# Designing a minibinder for an Arthrobacter Hpt domain-containing protein

The target is an Hpt domain-containing protein from Arthrobacter.

Target sequence: MQQPILDRAAFSRLVTNLGSFERAASAVSDFTFRLDERILLIEHTVDGSDDHAWRSAVQGLRTAAATAGAGRIAATAAMLLEPGARDAHTARGLIDQLRSDGRVFTLAHSALREELAFASELTSRRRP

Starting binder: MDEDLDILIIDPDSDEDLEEAFRAFVRFVIRYTFYGETFSENEKKNIQKIFKKLLSGDVSPELKSRAKRFQKLVLDVLA

The predicted pose of the binder on its target:
Amino acid sequence: MQQPILDRAAFSRLVTNLGSFERAASAVSDFTFRLDERILLIEHTVDGSDDHAWRSAVQGLRTAAATAGAGRIAATAAMLLEPGARDAHTARGLIDQLRSDGRVFTLAHSALREELAFASELTSRRRP
Amino acid sequence: MDEDLDILIIDPDSDEDLEEAFRAFVRFVIRYTFYGETFSENEKKNIQKIFKKLLSGDVSPELKSRAKRFQKLVLDVLA
């Protein structure tokens, strides 16, 4: 069984820390908006000579994903930091998994936002 | 509290409130994404039928737009 794509406990903590559901949802939307850029940076640095740049890019994704509640993405980023994972074949497989999980996480976040919108509409639209 | 709704409870041949059908489907996706389950082939077919009705139905332009964006994300995952 893999880590969950969206960690509800992490999202709940984000709501508490930011003070509102809307602020937490916006922070997660920022994460999903920049996800492709982060993955591209990891791809660009994997073949380069600068190990520090590559490790920094992967750690940046891991930290951002953990904060956003993207537990599976964070776990995959952690695997990229293991010795030997920078091997081009191994890294390509994990990067492909990041992209696939990114699509699933984006769907999960969109579903959560739709649920919030519907709940807000019901509360505001009480029967006259 | 998560309901026990799944895609098979949403009858794609029903002419009931399409907005409620969309919400029920959203809750099903939350179950899938939170618990890591995969869609069965029957569930995939019912999802496509529901979106077909939503996008061709007489619903508000706002709901149609939201459903269209949501459908794209679902199809990207299912591909």

All structures and binding effects described here were computed, not measured.

## Binder helix 2 and its neighbours on helix 4

The first variant, V26A with I30M and R66K, was predicted to bind much more weakly than the starting design. Binder V26 and I30 had packed against target A111, while R66 had formed salt bridges with target E114 and E121. No reliable pose emerged, so the loss could not be traced to one mutation.

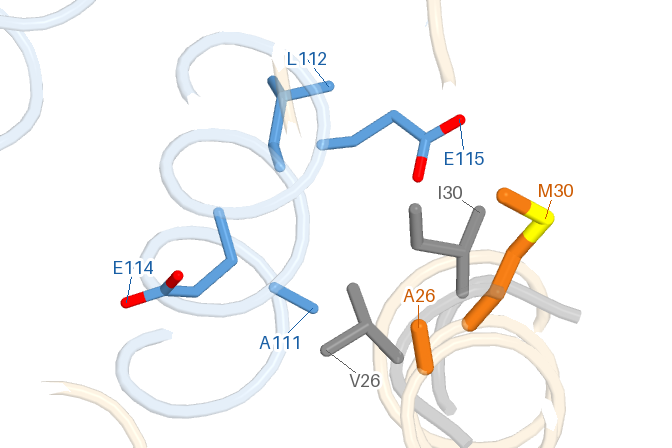
I30M and V26A laid onto the earlier pose near target A111, E114 and E115, with old side chains gray, new ones orange and target residues blue. In every panel, a dashed line is a polar contact in that particular model; the description keeps to bonds found in a majority of the models.

T33D alone was predicted to weaken binding. The binder's threonine had rested on target V104 and A108, whereas aspartate made no lasting contact. Binder F34 picked up target V104 and L107, but V29 lost target A111. A charge was probably ill suited to this nonpolar patch.

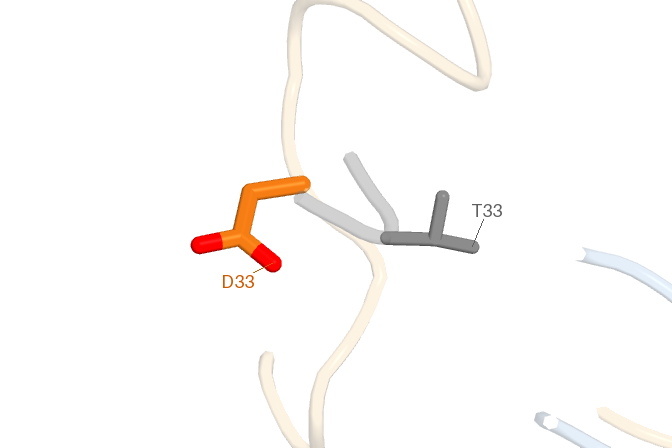
T33D, with the old binder laid onto the new pose and no target residue near enough to draw.

R23Y with V26E was predicted to weaken binding sharply. Binder R23 had lain against target F118, and V26 against target A111 and E114. A glutamate beside E114 could have been repelled, though the placement was too uncertain to confirm this.

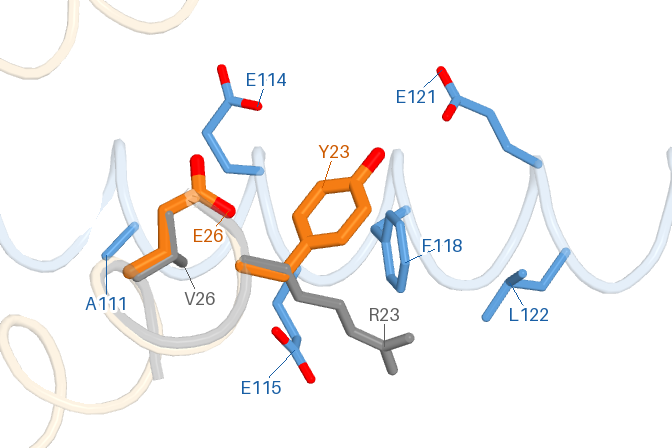
V26E and R23Y laid onto the earlier pose near target A111, E114, E115 and F118.

The F22R and F34W variant was predicted to bind far more weakly. Binder F22 had packed on target E114, and F34 on target L6 and R8. Arginine might have paired with E114, but no dependable pose showed what it or the bulkier tryptophan did.

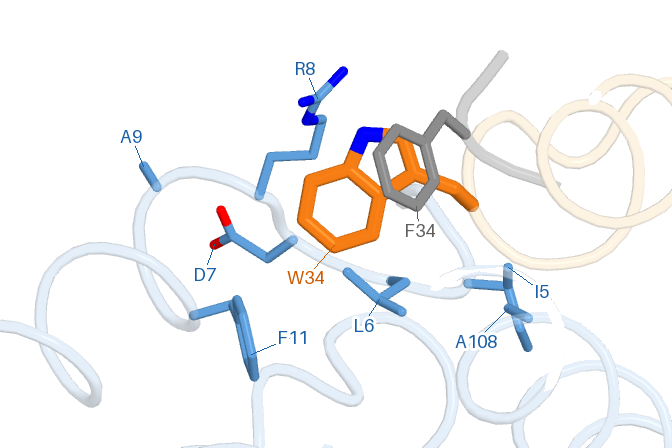
F34W laid onto the earlier pose near target I5, L6 and R8.

On its own, T33Y was predicted to weaken binding greatly, and left the complex poorly defined. The space that threonine occupied against target V104 and A108 was probably too tight for an aromatic ring.

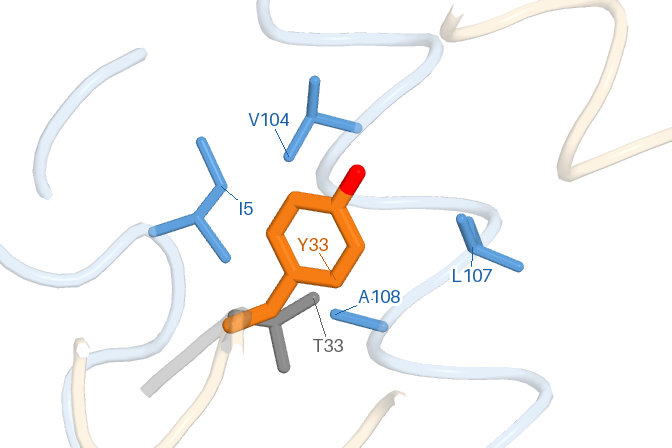
T33Y beside target I5, V104, L107 and A108.

Combining R23E, F70N and L73G gave a variant predicted to bind much more weakly, with no trustworthy pose. On binder helix 4, F70 had covered target L107, S110 and A111, and L73 had met target T106 and L107. Stripping away that hydrophobic surface was a plausible cause, although R23E also put an acid near target F118.

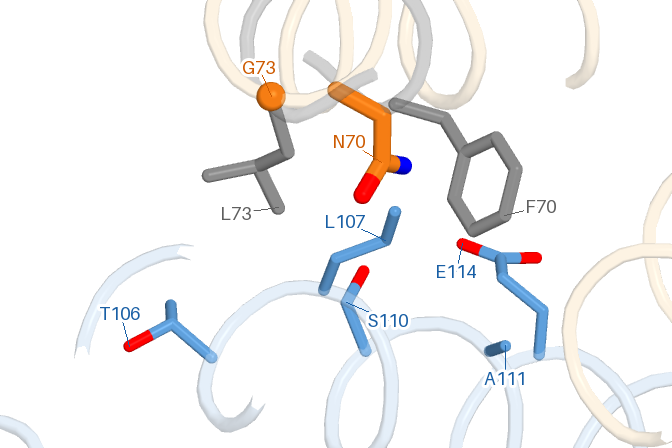
F70N and L73G laid onto the earlier pose near target T106, L107, S110 and A111.

R23H, T33V and V77I together were predicted to weaken binding. The original side chains had touched target F118, the V104/A108 patch and the R103/V104/L107 patch, respectively. Although two of the changes were modest, the pose became uncertain, and the contacts offered no explanation.

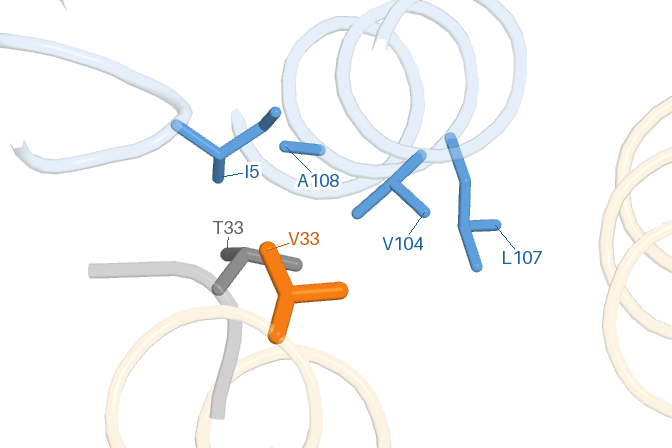
T33V beside target I5, V104, L107 and A108.

With E19Q, R23Y and F70V, the binder was predicted to bind more weakly. Q19 removed an acid from near target E121 but lost contact with target F118. Y23 kept F118 and added target E114, while V70 only grazed target L107 and S110. The lost packing may have outweighed the gains.

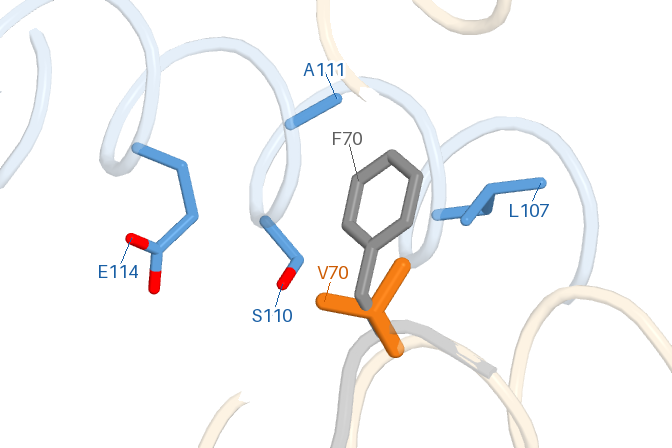
F70V beside target L107, S110, A111 and E114.

The single mutation F22H was predicted to weaken binding. Phenylalanine had packed against target E114, and histidine yielded no convincing pose. The smaller, more polar ring may have covered that surface less well.

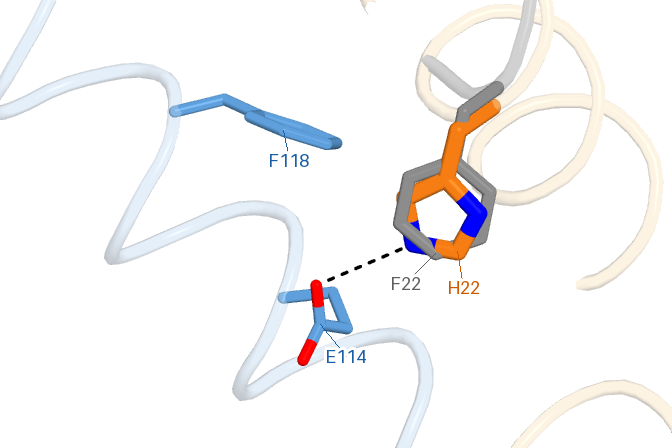
F22H beside target E114 and F118.

A variant carrying E19L, I30M and F70V was predicted to bind far more weakly, and could not be placed reliably. Leucine might have suited target F118, but it came with a longer side chain near target A111 and E115 and a smaller one over target L107. Both I30M and F70V had appeared in earlier losses, never alone.

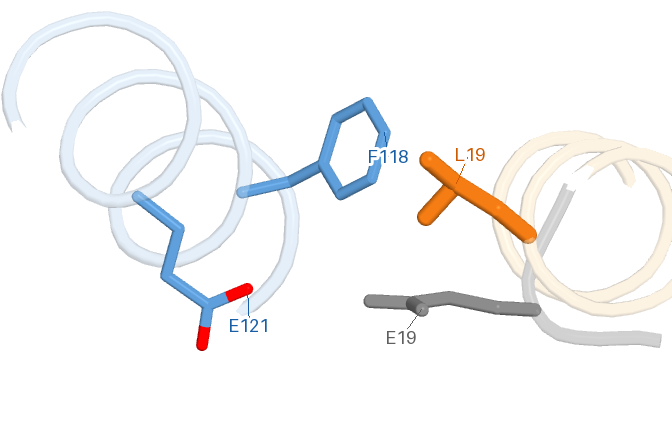
E19L laid onto the earlier pose near target F118 and E121.

T33M, F34Y and F70K were together predicted to weaken binding severely. No clear pose remained, but methionine may have crowded target V104 and A108, and lysine brought a charge to target L107. The effect of tyrosine near target L6 and R8 was unresolved.

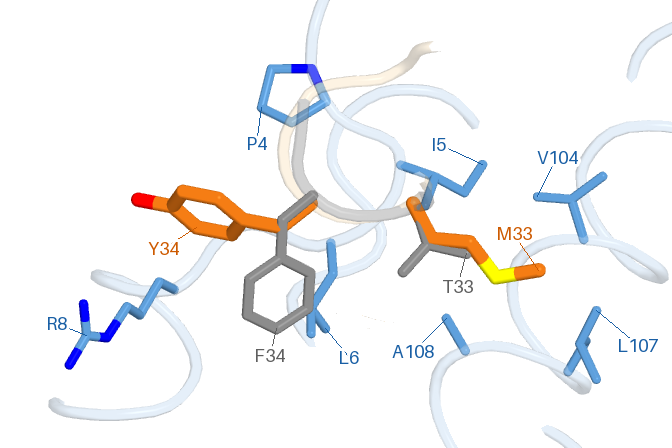
T33M and F34Y beside target L6, R8, V104 and A108.

## The middle and ends of binder helix 2

R27L with F34T and D58K was predicted to leave binding about the same, so the starting design remained the running best. L27 replaced a salt bridge to target E115 with packing. T34 gave up target L6 and R8 and only brushed P4, while position 58 stayed out of contact. Neither the salt bridge nor the aromatic ring appeared essential.

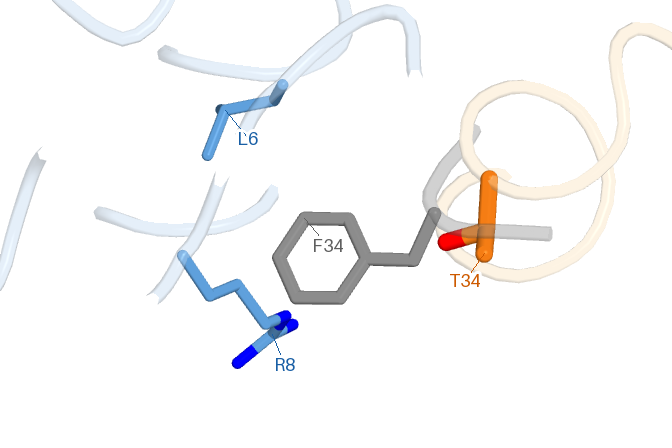
F34T beside target L6 and R8.

The F25L and I30G variant was predicted to bind more tightly and became the running best. Binder position 25 had no steady target contact before or after. I30 had packed on target A111 and E115, whereas glycine scarcely reached A111, which binder V29 also lost. Reduced contact did not explain the gain. Less bulk may have let the helices settle together, but neither mutation was tested separately.

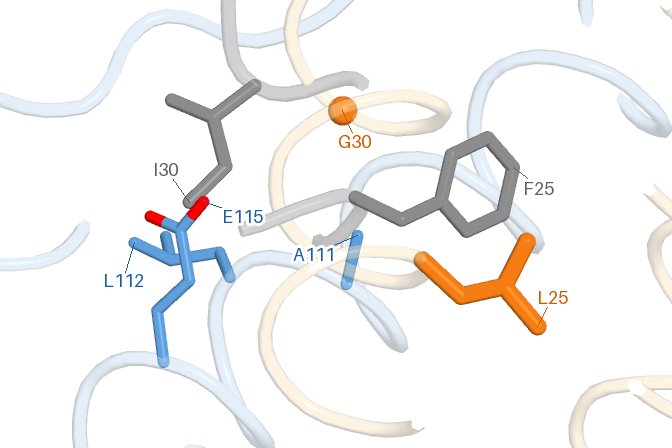
I30G and F25L, with target A111, L112 and E115.

Adding F22V, Y35D and D76Q was predicted to weaken binding greatly. In the running best, binder F22 had packed on target E114 and F118, while Y35 and D76 had lightly touched target R72 and R103, respectively. Losing two aromatic rings may have mattered, though no credible pose supported that inference.

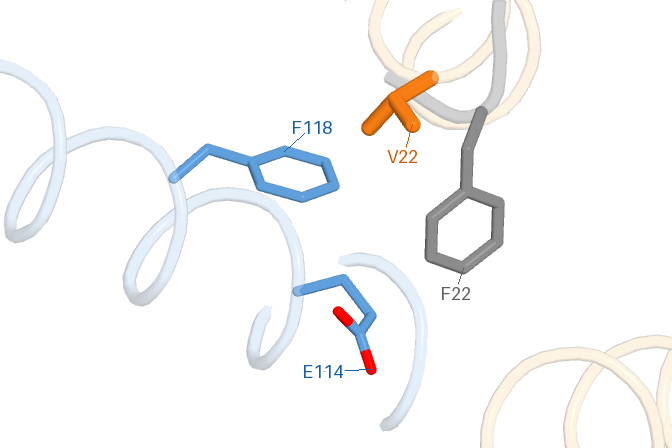
F22V laid onto the earlier pose near target E114 and F118.

E19R was predicted to strengthen binding and was carried forward. The binder's glutamate had formed a salt bridge with target R125 but sat close to the like charge of target E121. Arginine reversed this arrangement, pairing with E121 and packing on target F118 while lying near R125. Elsewhere, binder D76 gained a backbone hydrogen bond to target R103, V26 lost target F118, and E62 came near target E121. The new salt bridge and packing probably outweighed the costs.

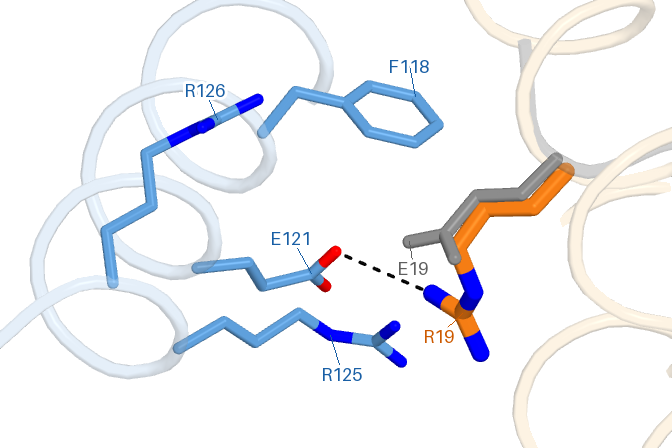
E19R beside target F118, E121, R125 and R126.

The variant adding T33A, F34T and E37I was predicted to bind more tightly still, making it the running best. A33 kept target L107 and A108 but released V104. F34 had packed on target P4 and R8 and made a backbone-to-backbone hydrogen bond with I5. T34 made such bonds with both target I5 and L6, and packed on L6. Position 37 made no steady contact either way, and R19 lost its packing on target F118. Smaller side chains may have let the backbones approach, although no mutation was isolated and F34T had earlier been part of a neutral variant.

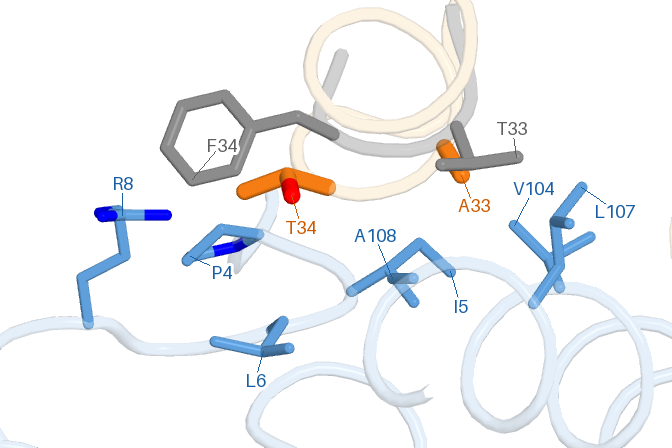
F34T and T33A beside target I5, L6, L107 and A108.

## Binder helix 4 and the interface rim

E16D, Y35F and F70E gave a variant predicted to bind much more weakly, without a dependable pose. Binder E16 had made no steady contact, while Y35 had packed on target P4 and formed a backbone hydrogen bond to target R72. The likeliest cause was the acid replacing F70 over target L107 and A111, close to E114.

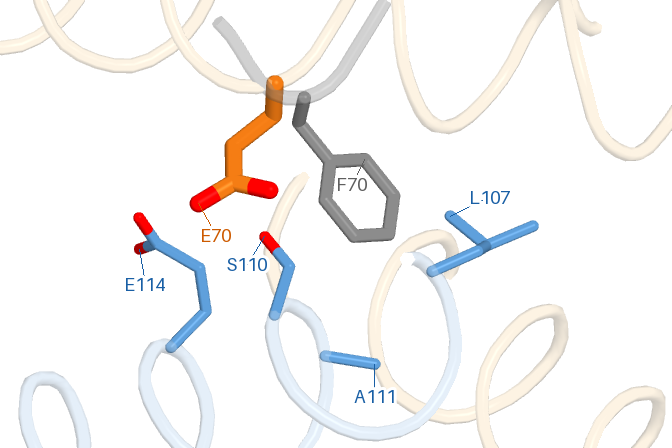
F70E laid onto the earlier pose near target L107, S110, A111 and E114.

Q71R with D76V was predicted to make no real difference to binding and was not kept. Position 71 stayed clear of the target. V76 packed on target R103, which aspartate had only skimmed, and binder R27 gained packing on target E115. These peripheral contacts apparently added little.

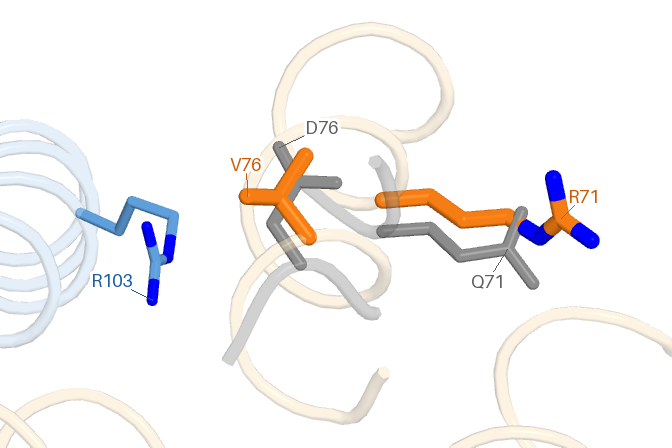
D76V and Q71R, with target R103.

## The whole interface

The best design carried E19R, F25L, I30G, T33A, F34T and E37I. It was predicted to bind much more tightly than the start, with a confidently modelled interface.

Final binder: MDEDLDILIIDPDSDEDLREAFRALVRFVGRYATYGITFSENEKKNIQKIFKKLLSGDVSPELKSRAKRFQKLVLDVLA

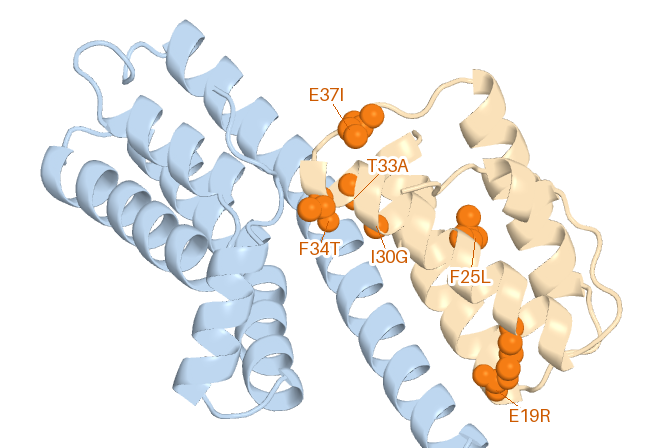
The final complex, with the target pale blue, the binder pale orange and side chains that differ from the start as orange spheres.

The predictions favored a hydrophobic core around target L107 and A111, supplied by binder V26, V29, F70, L73, V74 and V77. Every variant that replaced F70 fared worse, although each also carried other mutations. Binder F22 and R23 covered target F118, and even histidine at position 22 was predicted to weaken binding.

At the acidic end of the site, the predictions favored arginine at binder position 19, paired with target E121, alongside the retained R66 bridging to E114 and E121. At the other end, they favored small side chains: alanine at 33 against target A108, and threonine at 34, whose backbone bonded to target I5 and L6. Binder Y35 remained against target P4. Glycine at 30 was favored too, though tested only with F25L.

The changes to avoid, by these predictions, were bulk or negative charge at position 33 and, less certainly, methionine at 30 and smaller or charged replacements for the hydrophobic side chains on helix 4.